Side-chain requirements of an antibody Fv modelled against a TfoX N-terminal domain

The starting design was an antibody Fv, with heavy (HC) and light (LC) chains, set against a TfoX N-terminal domain-containing protein from Gemmatimonas. Numbering is sequential along each chain.

Target: MGSSQDYVDFVTERIALGARLTTRKMFGEYALYLDGKVLVLICDNSVFLKPLPANAALATGLPQGSPYPGAKAHWVLDELLEDRDRLQEILQVTADALPAPKPKTQKAAKTSKAANTKTAKTAKTSKTAKVAPKRRKP

Starting design: VH: EVQLVESGGGLVQPGGSLRLSCAASGFTVSDYAMHWVRQAPGKGLEWVASIKPGYPNTYYADSVKGRFTISADTSKNTAYLQMNSLRAEDTAVYYCARQLSEDPSKRNLGYWGQGTLVTVSS VL: DIQMTQSPSSLSASVGDRVTITCRASQSVSNYLAWYQQKPGKAPKLLIYSADSLQSGVPSRFSGSRSGTDFTLTISSLQPEDFATYYCQQSFRRPWTFGQGTKVEIK

A model of the two together, with the target as the first chain:
Amino acid sequence: MGSSQDYVDFVTERIALGARLTTRKMFGEYALYLDGKVLVLICDNSVFLKPLPANAALATGLPQGSPYPGAKAHWVLDELLEDRDRLQEILQVTADALPAPKPKTQKAAKTSKAANTKTAKTAKTSKTAKVAPKRRKP
Amino acid sequence: EVQLVESGGGLVQPGGSLRLSCAASGFTVSDYAMHWVRQAPGKGLEWVASIKPGYPNTYYADSVKGRFTISADTSKNTAYLQMNSLRAEDTAVYYCARQLSEDPSKRNLGYWGQGTLVTVSS
Amino acid sequence: DIQMTQSPSSLSASVGDRVTITCRASQSVSNYLAWYQQKPGKAPKLLIYSADSLQSGVPSRFSGSRSGTDFTLTISSLQPEDFATYYCQQSFRRPWTFGQGTKVEIK
């Protein structure tokens, strides 16, 4: 399976949220981020939205599908690519319901400086608790 | 040898239902995307539906959404098209086709069956 | 939806002629364009995939090319067995769509 960079460019142009959208290529597919929060997978030239209670009402009428074998069902947004207002609304609602991203030093260069943050122990990326979340490790 | 054999076509009244079958040989249906394409008499080709049975994402043309359901049964190596609420404009030869490969650059209809005629008429 | 517009709708040519059929996409489809040949009473047969790649077993007189959203199928020297209708099809974005067809008649 796989998606083309040309298809990803088409999807981001249809969403039209400018620099708030970023993408990352992963094993021939792509993850799409809004304001640093991953909410969409682009797989097999199709657009899959992470299902959350907050977006279920706005997703009424959309089909569900799996972005890869064994994955949880996601909302398929393909038909919304022609309905920019609804597309932007469901993406914004979804991003609002996701945890804030951790601050990162961007990979301006893979510098291995900031050992870290606080809590040493557990660490998941989406926490804010007193535990220190961390960024993706190299 | 890849072969696809459609069956189940026939004459049906508007509002009726039919189920088309596409018996596959020479490959395992769960390994490839399967498609239905139709052609009204004297007209061009129209893509109708697709399934990838290994993780059964299904896709439909707008003209058939909510009325047609594509499926597959890997134990019988067969794909199906359940057609409900049939209309006169659904009259066509229905072809089953297998995607050429799962390579992103080869998502085309490489293998076709002979077609089965569906006529929707009072 | 992406519309695929073929031209001409039909043409007549002599054996040995160079034949060109064009297909225009209403928006970019990248290289996700195929060409099919269909003879009367038969299923379509894949000729070209990825805009310009020849399918196995297809004679080398067939070729495809792309310029932006315009795609061309060329038969360099028409043979009697090339009497058929030709369709383009995009597989870039669902729904997948075909052109309306070009009928090639041999005089």

The LC lay against the target's helices, with Ser30 on Asp6, Phe92 on Asp6, Tyr7 and Phe10, and Arg93 paired with Glu82. LC Arg94 and HC Arg107 converged on Asp44 in a target loop. HC Tyr55 and Asn57 met the target's Gly65–Pro69 loop, HC Pro104 covered its N-terminus, and HC Lys65 paired with its Glu79.

All structures were computed, and changes in binding were judged by a prediction model's score rather than by experiment. Each candidate was compared with the parent sequence, the best design up to that point.

The first candidate, LC R94I, replaced an arginine that formed a salt bridge with target Asp44 and hydrogen-bonded to its backbone. It was far inferior by the score, and the model could not place it reliably. Isoleucine offers neither a charge nor a side-chain hydrogen-bond donor, which suggested that this loop needed a polar, probably cationic, partner.

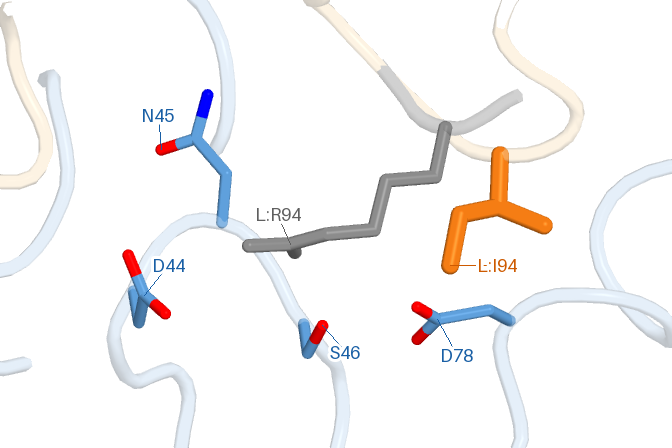
LC R94I near target Asp44, Asn45 and Ser46, with the old side chain gray, the new one orange and target residues blue. Throughout, dashed lines are the polar contacts of just the one model drawn; the discussion ignores those that don't recur across predictions.

HC R107V was paired with LC Q27P. Arg107 had bridged to target Asp44 and bonded to the Gly2 backbone, whereas Gln27 only grazed Phe10. The score ranked this candidate far inferior, with no dependable pose. Losing the salt bridge was the likelier cause, although proline may also have strained its LC loop.

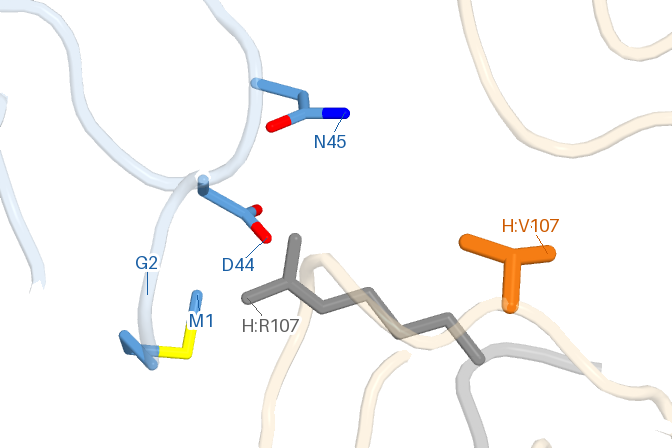
HC R107V, overlaid on the parent pose, near target Gly2 and Asp44.

In HC P104L/LC Y32R, the proline had rested on target Met1 and Gly2, and the tyrosine on Ser4. The result was far inferior, and its placement was uncertain. Leucine may have loosened a loop that proline held in shape, but the two swaps could not be separated.

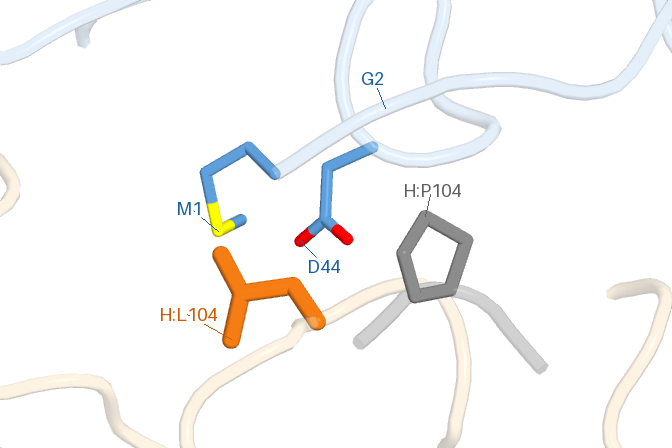
HC P104L, overlaid on the parent pose, near target Met1 and Gly2.

LC R93V/R94H altered adjacent arginines. Arg93 had lain against target Tyr7 and Phe10 while pairing with Glu82, and Arg94 had held Asp44. This candidate also proved far inferior and lacked a trustworthy pose. Valine and a mostly neutral histidine probably forfeited both salt bridges.

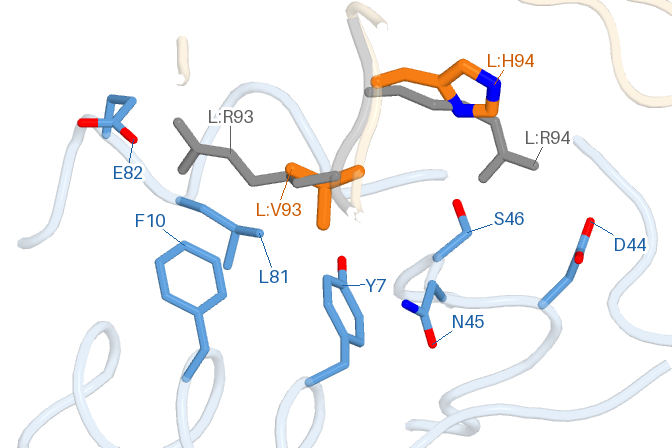
LC R93V/R94H, overlaid on the parent pose, near target Phe10, Asp44 and Glu82.

HC Y59S/LC R93M changed the same Arg93, together with a tyrosine that brushed target Asp44, Ser46, Phe48 and Asp78. By the score it was far inferior, and no convincing complex emerged. Methionine preserves a long, flexible chain but not the charge facing Glu82, so either that charge or the tyrosine's bulk may have been missed.

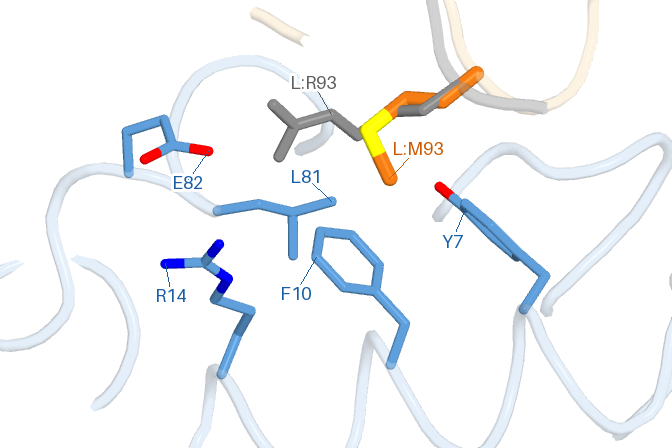
LC R93M, overlaid on the parent pose, near target Tyr7, Phe10 and Glu82.

HC K106R/LC Y32N exchanged a lysine that had no persistent target contact and the tyrosine lying on target Ser4. The candidate was superior by the score and became the parent sequence. Neither new residue held a stable contact, the pose shifted, and LC Arg93 left target Tyr7. The contacts did not explain the gain.

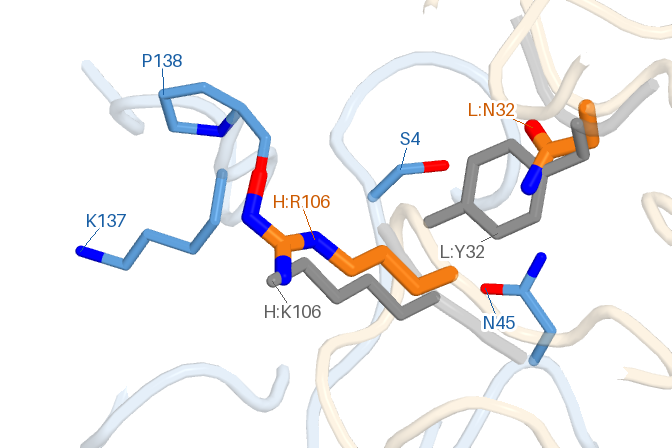
LC Y32N/HC K106R with target Ser4, Asn45, Lys137 and Pro138.

Next came HC G54D/LC N32D, at two positions without lasting target contacts. This pair scored as superior and was carried forward. HC Asp54 grazed target Pro69 and LC Asp32 grazed Asn45, while HC Arg107 stopped packing against Asp44. Such light touches offered no clear explanation, and neither aspartate could be credited alone.

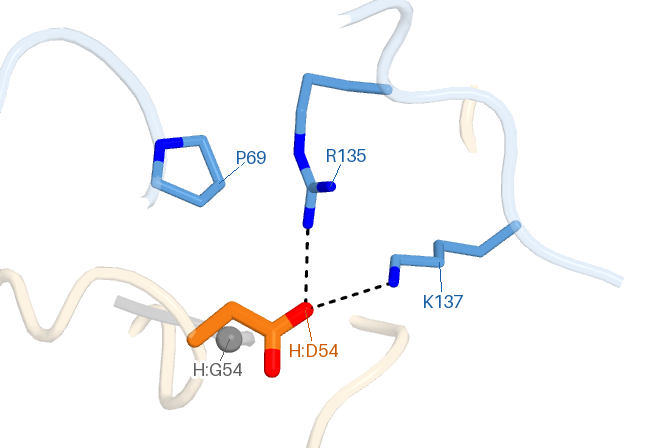
HC G54D with target Pro69, Arg135 and Lys137.

HC Y55P/LC S30Y replaced a tyrosine that by then lay along target Ser66 to Pro69 and a serine hydrogen-bonded to Asp6. It was far inferior to the parent sequence and could not be positioned with confidence. Proline probably covered too little of the loop, and tyrosine may have been too large beside Asp6.

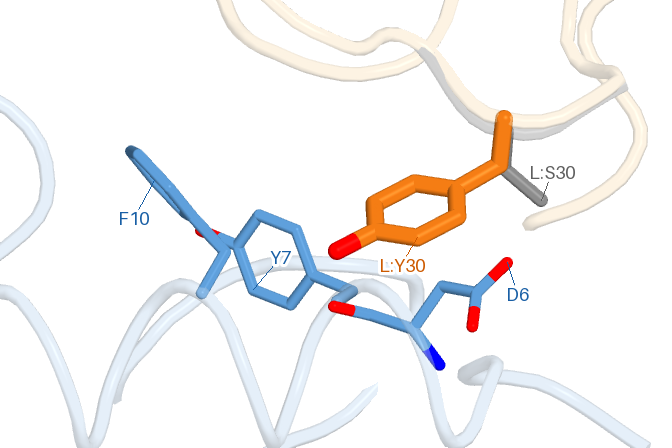
LC S30Y, overlaid on the parent pose, near target Asp6, Tyr7 and Phe10.

In HC N57Q/LC R94M, the asparagine had touched target Gly65 and Ser66 and bonded to the Ser66 backbone. The arginine had bridged to Asp44 and bonded to the backbones of Asp44 and Asn45. The score was far inferior, and the pose unresolved. Methionine's failure to stand in suggested that length alone was insufficient at position 94, although glutamine's extra methylene could also have misplaced its amide.

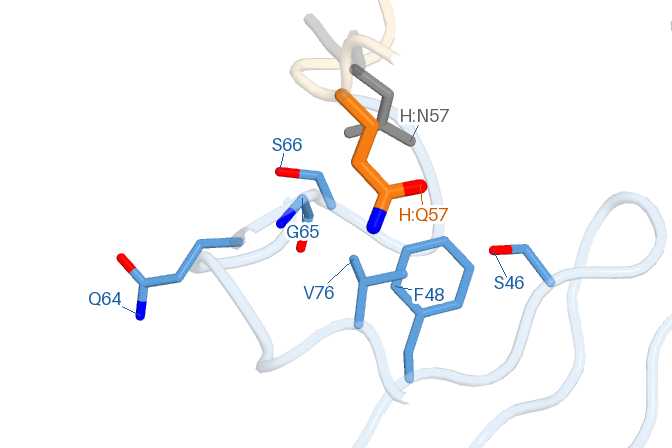
HC N57Q, overlaid on the parent pose, near target Gly65 and Ser66.

The single swap HC Y55R revisited the tyrosine on target Ser66 to Pro69. It was superior by the score and gave the new parent sequence. Arg55 retained Ser66, Tyr68 and Pro69 but not Pro67, and HC Asn57 no longer packed against Ser66. Arginine's long chain and flat tip can cover a surface much as a ring does, but no added contact accounted for the improvement.

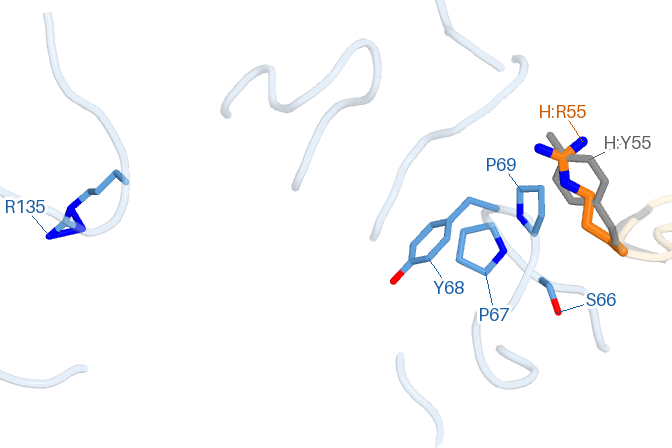
HC Y55R with target Ser66 to Pro69 and Arg135.

HC Y59N/R107N removed a tyrosine now packed against and hydrogen-bonded to target Ser46, and an arginine that bridged to Asp44 and lay on Asn45. This candidate ranked as far inferior. In a shifted pose, Asn59 only skimmed target Glu79, and Asn107 skimmed Phe10 and Arg14. HC Arg55 also lost Tyr68, and LC Arg94 its bond to Asn45. The short, neutral amides apparently could not maintain the original anchoring.

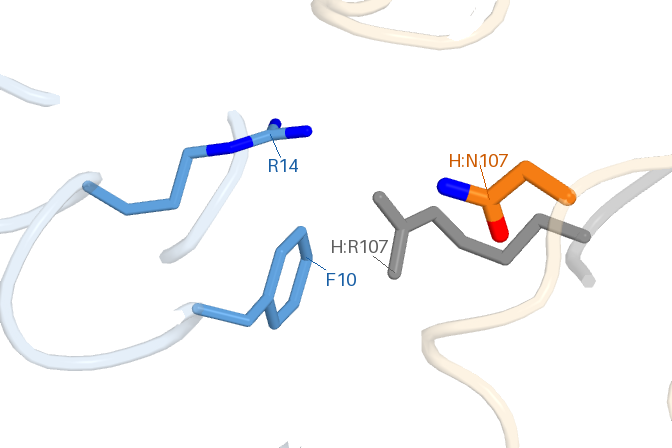
HC R107N, with the parent overlaid on the new pose, near target Phe10 and Arg14.

HC D54N/LC R94N changed the aspartate at the edge of target Pro69 and the arginine holding Asp44 and Asn45. It was inferior by the score. The pose moved, with Asn54 still grazing Pro69 and Asn94 making only faint contact with Asp78. Polarity without arginine's reach and charge seemed insufficient for the Asp44 loop.

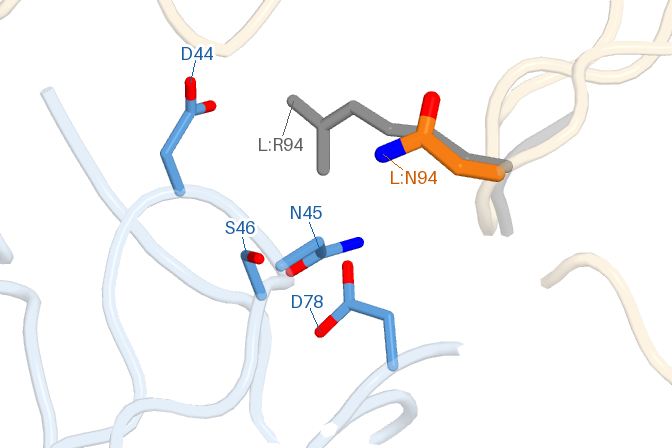
LC R94N with target Asp44, Asn45, Ser46 and Asp78.

HC D54N/R55Y combined the same swap beside target Pro69 with reversion of the arginine on Ser66, Tyr68 and Pro69. The score was essentially unchanged, and the parent sequence was kept. Asn54 still brushed Pro69, Tyr55 regained Pro67, and a shift in pose brought HC Lys52 against target Asp44. Arginine's advantage at position 55 may therefore have depended on the neighbouring aspartate. The result also pointed to R94N as the main liability in the preceding candidate.

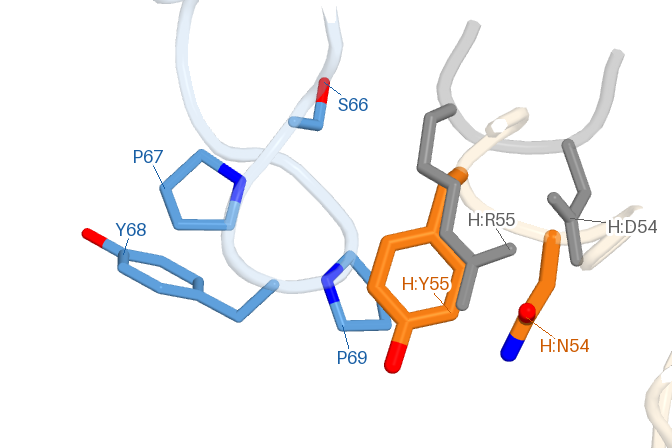
HC D54N/R55Y with target Ser66, Pro67, Tyr68 and Pro69.

In LC S91A/R93H, the serine had lightly touched target Asn45, and the arginine had lain on Phe10 and paired with Glu82. The candidate came out inferior. Ala91 held no regular contact, while His93 hydrogen-bonded to target Tyr7 and packed against Phe10, Asp78 and Leu81. As the pose shifted, the hydrogen bond to target Ser46 passed from HC Tyr59 to LC Arg94. LC Asp1 gained a backbone hydrogen bond with target Glu82, but this brought two negative charges together. The new contacts apparently did not repay that repulsion and the lost salt bridge.

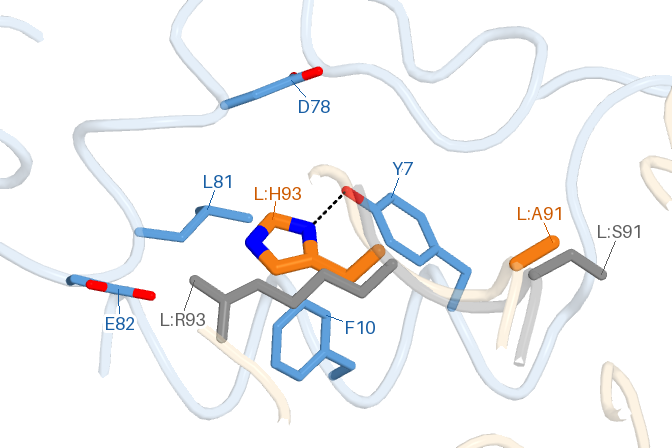
LC S91A/R93H with target Tyr7, Phe10, Asp78, Leu81 and Glu82.

HC Y59L/R107M put hydrophobic side chains in place of the tyrosine bonded to target Ser46 and the arginine on Asp44 and Asn45. The score placed it far inferior, without a credible pose. Bulk alone probably could not replace the hydroxyl and the positive charge, although their separate contributions remained unknown.

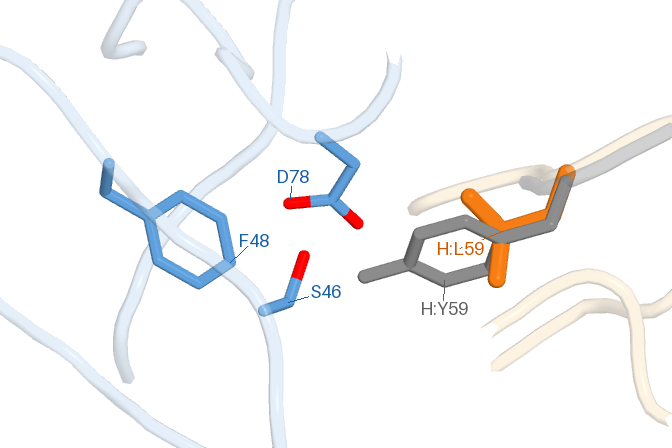
HC Y59L, overlaid on the parent pose, near target Ser46, Phe48 and Asp78.

The best design overall was the parent sequence established by HC Y55R, which carried HC G54D/Y55R/K106R and LC Y32D. It was far superior to the starting design by the score, and its interface was predicted with moderate confidence.

Final design: VH: EVQLVESGGGLVQPGGSLRLSCAASGFTVSDYAMHWVRQAPGKGLEWVASIKPDRPNTYYADSVKGRFTISADTSKNTAYLQMNSLRAEDTAVYYCARQLSEDPSRRNLGYWGQGTLVTVSS VL: DIQMTQSPSSLSASVGDRVTITCRASQSVSNDLAWYQQKPGKAPKLLIYSADSLQSGVPSRFSGSRSGTDFTLTISSLQPEDFATYYCQQSFRRPWTFGQGTKVEIK

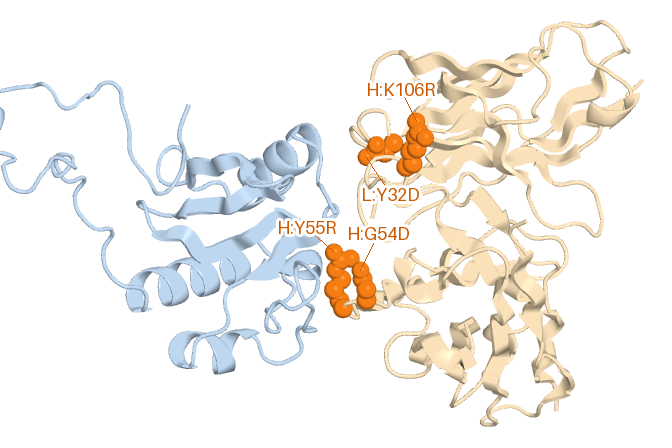
The final complex, with the target pale blue, the binder pale orange and side chains that differ from the start as orange spheres.

The predictions favored long, positively charged side chains facing the target's acidic residues. The clearest case was LC Arg94 at Asp44, where even a lone swap was costly. HC Arg107 at Asp44 and LC Arg93 at Glu82 appeared similarly important, although each was changed only alongside another residue. LC Phe92 on the Tyr7/Phe10 patch and HC Lys65 at Glu79 persisted but were never varied.

Around this core, the model favored arginine or tyrosine at HC 55 to cover the target's Ser66–Pro69 loop. On evidence from paired swaps alone, it also favored keeping HC Asn57 at the Ser66 backbone, HC Tyr59 at Ser46, HC Pro104 at the N-terminus and the small LC Ser30 at Asp6. Room for change lay mostly at the margins, at HC 54, HC 106 and LC 32. The main thing to avoid, for predicted binding, was trading a salt-bridging arginine for a neutral residue, whether hydrophobic or polar.